# Nanobody changes against regulatory protein RecX

The target was regulatory protein RecX from Eubacteriales.

Target sequence: MMRRARDVQSPDLRTLSREELEEVYRKTLDLAAKLLSYRALSASALREKLIDKGCAEEAADYALAYLQEHGFQDDRKYAESTVRSYTRRGYGTLRIRQELRRRGIERDDADAVMEDCEPDLDAMLALLDKRLHGDLSDRKEVNKAVAALQRRGFLWEDIRRALNEYGASIDADFD

Starting nanobody, numbered sequentially: QVQLQESGGGLVQAGGSLRLSCAASGNISSIFIMGWYRQAPGKEREFVAAILRSGIANYADSVKGRFTISRDNAKNTVYLQMNSLKPEDTAVYYCASDDSNYWGQGTQVTVSS

A model of the two together, with the target as the first chain:
């Protein structure tokens, strides 16, 4: 029979002396900082890791607030960095939003960073050119290129804009 | 009560380097965060860098890659290595800790073009 570790998880904070409580909070804060030293984490992911390691919820919330106040944890900056990284890898809006959710970024922060993010038109144009070589006349090949962009998470309205720009660039080259 | 003492400021040409030091008086084993702020004439004090007891550092975007903060926990001293200095870095640099309500006295850094 597997026992849940109520007996061994964490002390009831209400029974601690002032000095004992301060020590619990300090240890939780040190652990939070150590976890961040391994990699950047969202607030929710860091909180979850602290709880999984046996920290009291109140101590985890204190540690998060303290690190955020002093600039060592910031979901907005973490989300911005994620968007930049995935954009450089050639991913579109749908794939980037999926990754933000997977990392525990709240919808409001995700919406804010995506509002300032434009789809990488040059990445879409490079893929179109690699597949089409300046030829828009073969409908099968155009459809395959569109499907490739869709698999990378680009929205149809962005793909349509990229196709129009690609077509315009071909015409300009002839001029 | 903790007393902070900055040193290492001075006049330097653009592109040069300086190393600031901040020593906390007394035995303060529980200082979790130490760091640097700066204030140029007519401007608000702004964050430069901070370091946790564990050694993890945080930098303002304007100094990232040029400044390095480090800490000697046995001496309760933090250092700021400032490389590739620019005229925009001219300011009074202040040391602070999370265990003190007081700023250090500050040290003047002047970067000439």
């Amino acid at each position: 029979m597997m026992r849940r570790a109520r007996d061994v998880q964490s002390p009831d904070l209400r029974t601690l002396s002032r000095e004992e409580l301060e020590e619990v909070y300090r240890k939780t804060l040190d652990l939070a900082a150590k976890l961040l030293s391994y990699r950047a984490l969202s607030a929710s992911a860091l909180r979850e890791k602290l709880i999984d390691k046996g920290c009291a919820e109140e101590a985890a919330d204190y540690a998060l607030a303290y690190l955020q106040e002093h600039g060592f944890q910031d979901d907005r900056k973490y989300a911005e960095s994620t968007v930049r990284s995935y954009t450089r890898r050639g991913y579109g809006t749908l794939r980037i939003r999926q990754e933000l959710r997977r990392r525990g970024i709240e919808r409001d922060d995700a919406d804010a960073v995506m509002e300032d993010c434009e789809p990488d038109l040059d990445a879409m144009l490079a893929l179109l050119d690699k597949r089409l070589h300046g030829d828009l006349s073969d409908r099968k090949e155009v459809n395959k290129a569109v499907a490739a962009l869709q698999r990378r998470g680009f929205l149809w309205e962005d793909i349509r804009r990229a196709l129009n720009e690609y077509g315009a660039s071909i015409d300009a080259d002839f001029d | 009560q903790v007393q902070l003492q900055e040193s290492g400021g001075g006049l330097v040409q653009a592109g040069g380097s300086l190393r600031l030091s901040c020593a906390a008086s007394g035995n303060i084993s529980s200082i979790f965060i130490m760091g640097w702020y700066r204030q140029a004439p007519g401007k608000e004090r702004e964050f430069v860098a901070a370091i946790l007891r564990s050694g993890i550092a945080n930098y303002a975007d304007s100094v990232k890659g040029r400044f390095t903060i480090s800490r000697d926990n046995a001496k309760n001293t933090v250092y700021l290595q400032m490389n590739s200095l620019k005229p925009e870095d001219t300011a009074v640099y202040y040391c602070a800790s999370d265990d003190s309500n007081y700023w250090g006295q500050g040290t003047q850094v002047t970067v000439s073009s």

All structures and outcomes here were computed, and none was measured at the bench.

## Step 1: Ser54Val and Asn58Arg

In the binder's CDR2, Ser54 grazed target Ala33, while Asn58 lay against target Phe72 and hydrogen-bonded to the His70 and Gly71 backbone. On a quick pass, Ser54Val with Asn58Arg was predicted to help binding, and the variant became the incumbent.

Val54 settled against Ala33. Arg58 kept the His70 bond, lost the Gly71 bond and stretched along Gly71 and Phe72. Added nonpolar contact from either residue may explain the gain.

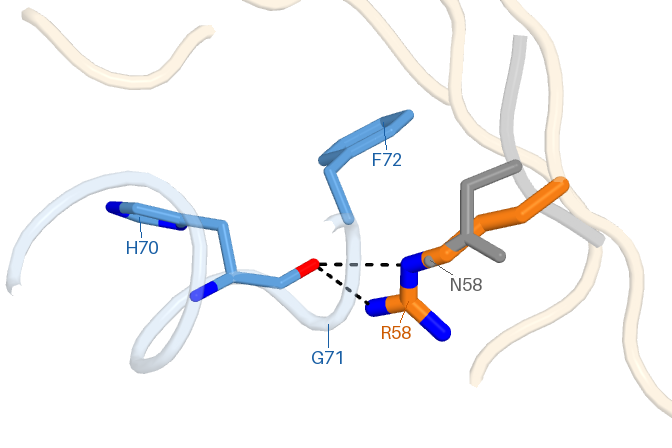
Asn58Arg beside target His70, Gly71 and Phe72, with the old side chain gray, the new one orange and target residues blue. Only one of the repeated predictions is pictured each time, with dashes for its possible hydrogen bonds; the description keeps to bonds found in a majority of the models.

## Step 2: Phe32Tyr, Ile33Thr and Ile51Trp

CDR1's Phe32 contacted target Leu29, Ala33, Tyr66 and Leu67, and Ile33 contacted target His70 and Phe72. CDR2's Ile51 only brushed Phe72. When introduced, these changes severely impaired predicted binding.

No reliable complex emerged. Threonine may have offered too little nonpolar surface, or bulky tryptophan may have distorted CDR2.

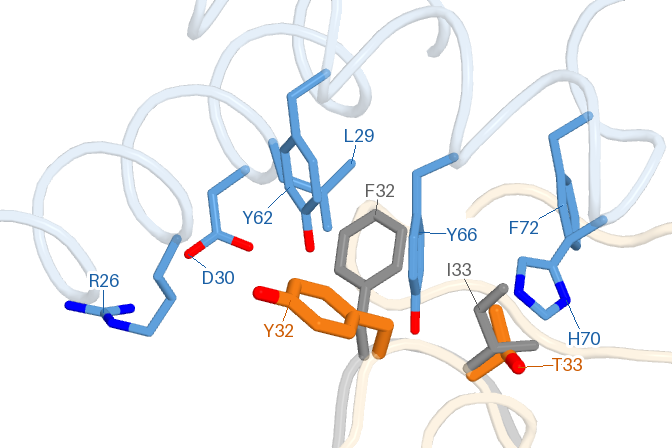
Phe32Tyr and Ile33Thr overlaid on the incumbent's pose near target Leu29, Asp30, Tyr66 and His70.

## Step 3: Ser29Asn and Leu52Asp

Binder Ser29, in CDR1, skimmed target Arg26, and CDR2's Leu52 rested on target Phe72. Applied to the incumbent, the pair strongly disfavored modelled binding.

The binder's placement became uncertain. Burying a carboxylate against an aromatic face is costly, making Asp52 the likelier cause.

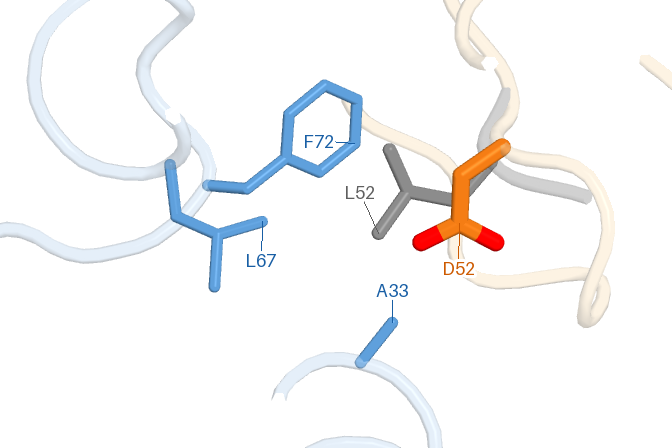
Leu52Asp overlaid on the incumbent's pose near target Ala33, Leu67 and Phe72.

## Step 4: Leu52Ile, Ile56Arg and Arg58Leu

All three changes replaced CDR2 residues touching target Phe72. Ile56 also reached target Leu36 and Ser37, and Arg58 bonded to the His70 backbone. The predicted outcome was a steep decline.

No dependable pose was found. Arg56 brought charge to a largely nonpolar patch and Leu58 lacked a side-chain hydrogen-bond donor, so either could have contributed.

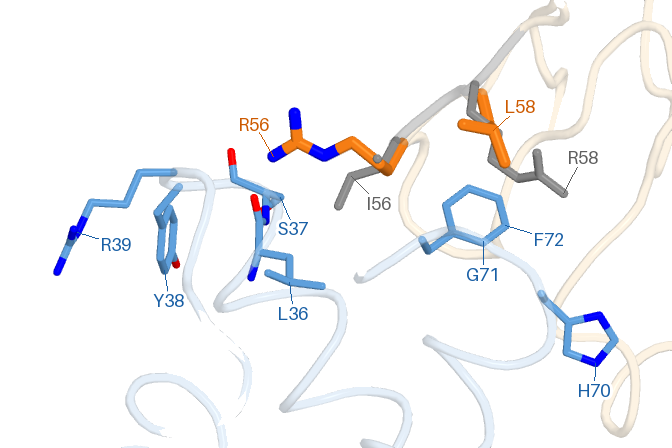
Arg58Leu and Ile56Arg overlaid on the incumbent's pose near target Leu36, Ser37, His70 and Phe72.

## Step 5: Phe32Val and Arg53Thr

Phe32 covered the target patch around Leu29 and Tyr66. CDR2's Arg53 formed a salt bridge with target Asp30, though close to the like-charged Arg26. This pair seemed, in the prediction, to hurt binding badly.

The interface could not be modelled with confidence. Valine was probably too small for the patch, and threonine could not form the salt bridge.

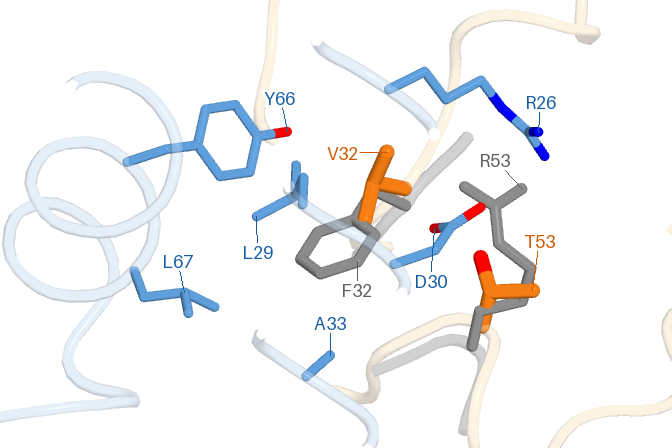
Phe32Val and Arg53Thr with target Arg26, Leu29, Asp30 and Tyr66.

## Step 6: Ile33Glu, Val54Ser and Asn101Asp

Ile33 touched target His70 and Phe72, Val54 touched target Ala33, and CDR3's Asn101 had no lasting contact. Introducing the three changes greatly impaired computed binding.

The variant had no well-defined placement. Glu33 was the main suspect, since it put a charge where a hydrocarbon had met two rings.

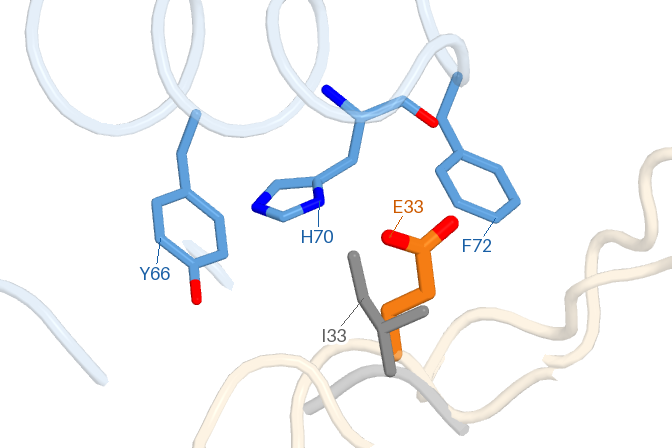
Ile33Glu overlaid on the incumbent's pose near target Tyr66, His70 and Phe72.

## Step 7: Ser29Arg, Phe32Tyr and Leu52Asn

Binder Ser29 lay at the fringe by target Arg26, Phe32 in the patch around target Tyr66, and Leu52 on target Phe72. In the incumbent, these changes heavily disfavored predicted binding.

The docking was unreliable. Polar Asn52 probably suited Phe72 poorly, and Arg29 may have been repelled by Arg26.

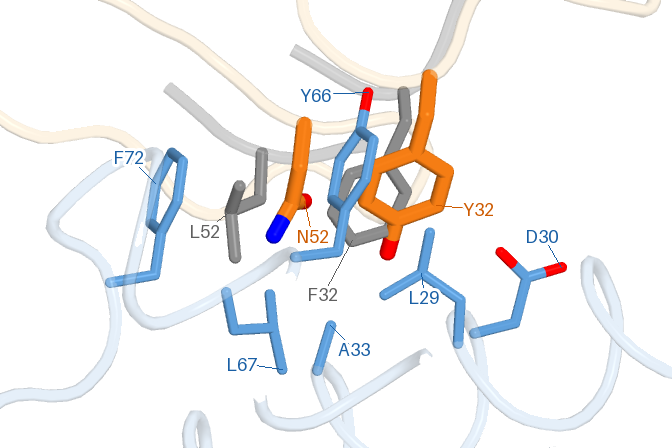
Phe32Tyr and Leu52Asn with target Leu29, Asp30, Tyr66 and Phe72.

## Step 8: Phe32Arg and Arg53His

These changes replaced the ring touching target Leu29, Ala33, Tyr66 and Leu67 and the salt-bridge partner of target Asp30. The modelled result was a decline in binding.

Arg32 retained Leu29 and Tyr66 but lost Ala33 and Leu67, while His53 hydrogen-bonded to Asp30. Elsewhere, binder Leu52 gained target Ala33, Ala50 left Phe72, and Asp98 lost its packing against Tyr66. Thinner nonpolar coverage and the missing salt bridge plausibly explained the drop.

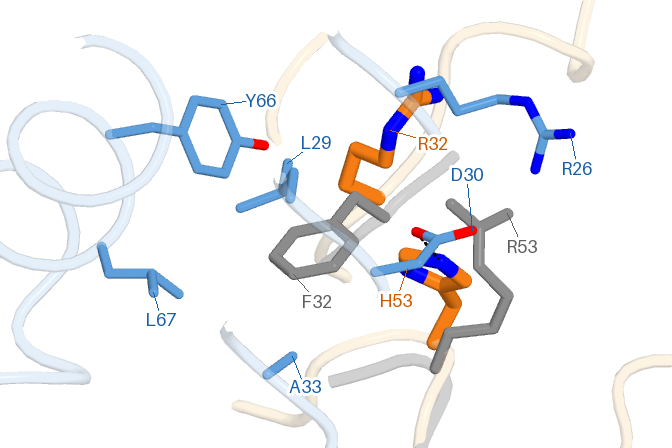
Phe32Arg and Arg53His with target Leu29, Asp30, Ala33, Tyr66 and Leu67.

## Step 9: Leu52Ile, Val54Thr and Asp98Phe

Leu52 contacted target Phe72 and Val54 target Ala33, while CDR3's Asp98 leaned on target Tyr66 and hydrogen-bonded to it. The set was predicted to hurt binding sharply.

No trustworthy pose remained. Phenylalanine could not replace that hydrogen bond, and isoleucine's earlier branching may have fitted Phe72 poorly.

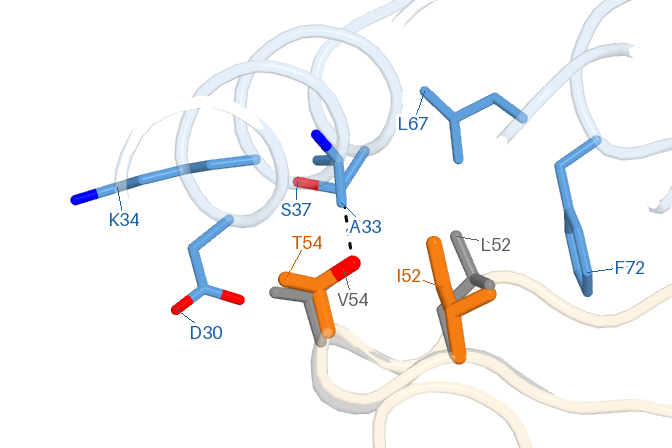
Val54Thr and Leu52Ile with target Asp30, Ala33 and Phe72.

## Step 10: Leu52Ile and Arg58Tyr

Both original residues touched target Phe72, and Arg58 also bonded to the target's His70 backbone. Once introduced, the changes markedly impaired modelled binding.

The complex was left unresolved. A rigid tyrosine may have been unable to follow the target loop, although Leu52Ile, shared with two earlier large declines, was equally suspect.

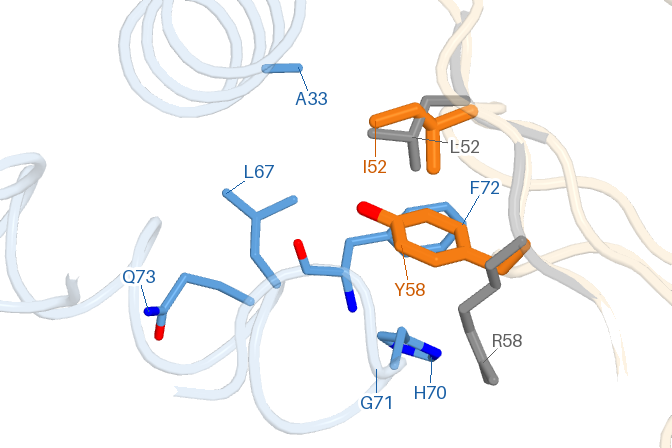
Arg58Tyr and Leu52Ile overlaid on the incumbent's pose near target His70, Gly71 and Phe72.

## Step 11: Leu52Met, Arg58Met and Asp98Trp

Leu52 and Arg58 flanked target Phe72, with Arg58 bonded to the target backbone and Asp98 to target Tyr66. Applied together, the changes strongly disfavored computed binding.

No credible arrangement was obtained. The replacements offered ample nonpolar surface but probably could not reproduce the hydrogen bonds.

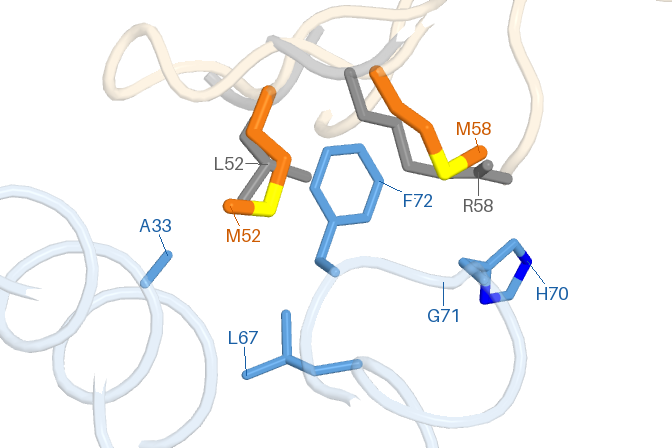
Leu52Met and Arg58Met with target Ala33, His70, Gly71 and Phe72.

## Step 12: Ala50Lys and Asp98Tyr

CDR2's Ala50 touched target Phe72, and Asp98 engaged target Tyr66. With both changed, predicted binding declined.

Lys50 stayed against Phe72 and bonded to the target's His70 backbone, while Arg58 shifted its bonding to the Gly71 and Phe72 backbone. Binder Phe32 gained contact with target Asp30. Tyr98 merely grazed His70, so losing the link to Tyr66 may have outweighed these additions.

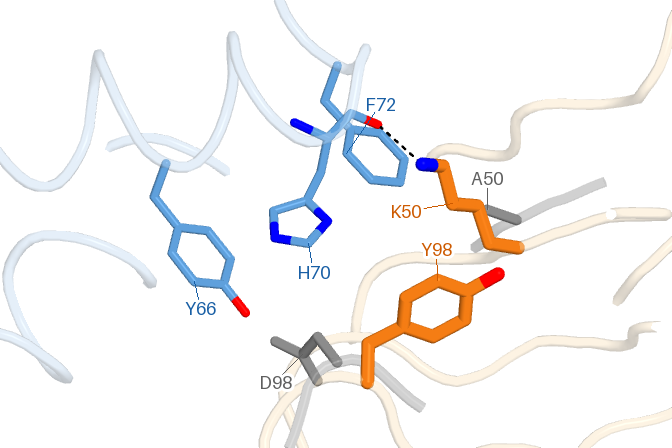
Ala50Lys and Asp98Tyr with target Tyr66, His70 and Phe72.

## Step 13: Arg53Ser, Val54Ser and Arg58Ser

These CDR2 residues had engaged target Asp30, Ala33 and the His70–Phe72 stretch, respectively. The three serines were predicted to hurt binding severely.

The binder found no convincing position. Serine probably lacked the reach to replace either arginine, and had no charge to offer Asp30.

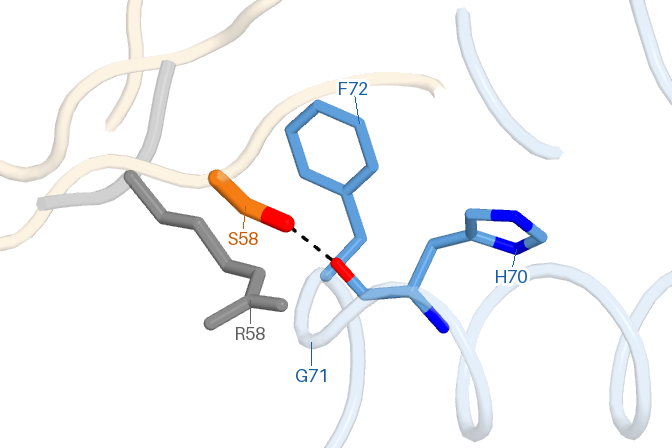
Arg58Ser with target His70, Gly71 and Phe72.

## Step 14: Val54Ser and Ile56Leu

Val54 sat against target Ala33, and Ile56 against target Leu36, Ser37 and Phe72. When introduced, this pair had essentially no effect on predicted binding, and the incumbent stayed.

Both replacements kept those partners, which probably explained the tolerance. Binder Phe32 and Leu52 picked up target Asp30 and Ala33, respectively, while Ile33 left Phe72 and Asp98 lost its packing against Tyr66. Val54Ser thus looked an unlikely cause of the declines in steps 6 and 13.

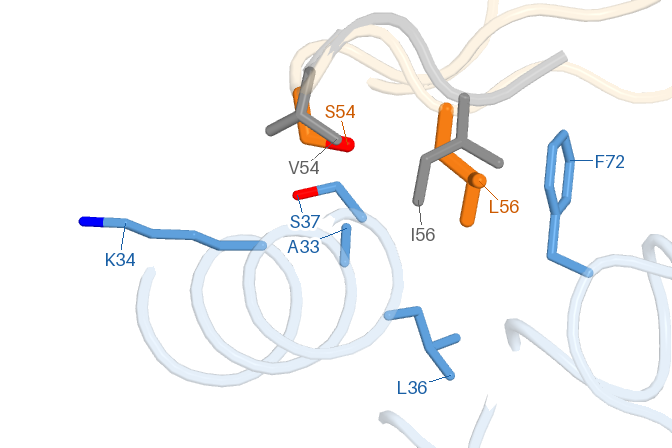
Ile56Leu and Val54Ser with target Ala33, Leu36, Ser37 and Phe72.

## Step 15: Ala50Val and Asp98His

Ala50 lay against target Phe72, and Asp98 was bonded to target Tyr66. Applied to the incumbent, these changes greatly disfavored modelled binding.

The pose was too uncertain to interpret. Histidine may have missed the Tyr66 bond, or branched valine may have crowded a site where flexible lysine had still allowed docking.

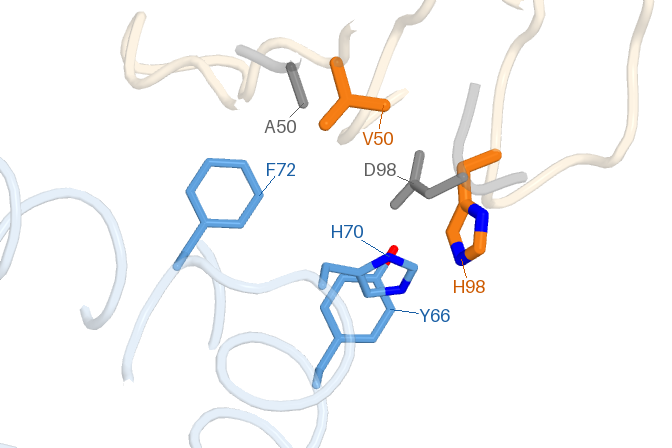
Asp98His and Ala50Val with target Tyr66, His70 and Phe72.

## Step 16: Phe32Tyr, Ile33Met and Ile56Leu

Phe32 contacted target Leu29, Ala33, Tyr66 and Leu67. Ile33 met target His70 and Phe72, and Ile56 met target Leu36, Ser37 and Phe72. The predicted outcome was an improvement, and this variant became the incumbent.

Tyr32 kept Leu29 and Tyr66, gave up Ala33 and Leu67, and hydrogen-bonded to target Asp30. Met33 preserved isoleucine's contacts, while Leu56 added Ala33. Binder Val54 gained Asp30, though Ala50 left Phe72 and Asp98 lost its packing against Tyr66. The new hydrogen bond may have helped, but no change was isolated. Tyr32's success here suggested that its companions drove the declines in steps 2 and 7.

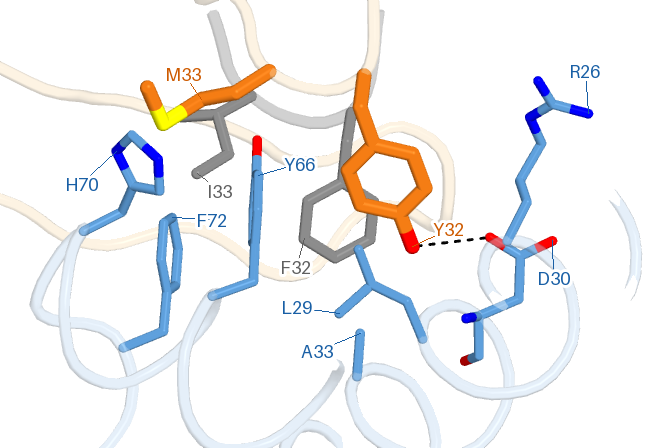
Phe32Tyr and Ile33Met with target Leu29, Asp30, Tyr66, His70 and Phe72.

## What the predictions favored against RecX

The best design carried Phe32Tyr, Ile33Met, Ser54Val, Ile56Leu and Asn58Arg. Its predicted binding was far better than the starting nanobody's, with a moderately confident interface.

Final sequence: QVQLQESGGGLVQAGGSLRLSCAASGNISSIYMMGWYRQAPGKEREFVAAILRVGLARYADSVKGRFTISRDNAKNTVYLQMNSLKPEDTAVYYCASDDSNYWGQGTQVTVSS

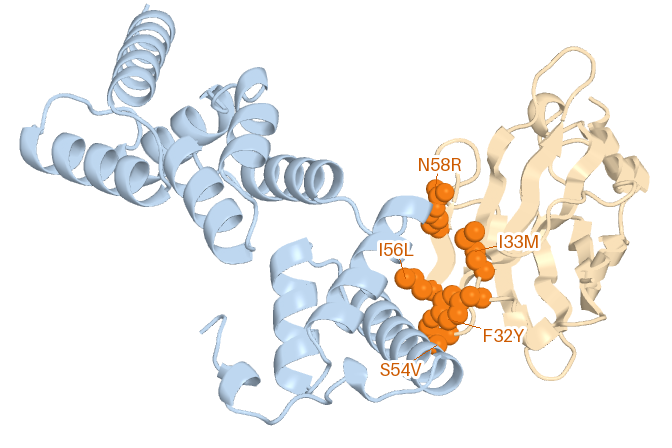
The final complex, with RecX pale blue, the binder pale orange and side chains differing from the start as orange spheres.

The predictions favored nonpolar side chains around target Phe72: methionine or isoleucine at binder position 33, leucine at 52, and leucine or isoleucine at 56. They favored an aromatic ring at 32 against target Leu29 and Tyr66, with tyrosine also reaching Asp30. Position 54 accepted valine or serine. The preferred polar anchors were Arg53 for target Asp30, Arg58 for the His70 backbone and Asp98 for Tyr66.

Because changes always came in groups, the cautions remained inferences. The predictions argued against polar or charged residues at 33, 52 and 56, valine or arginine at 32, and aromatic replacements for Asp98. Every variant that replaced Arg53, Arg58 or Leu52 also fared worse, even when Leu52 became isoleucine or methionine.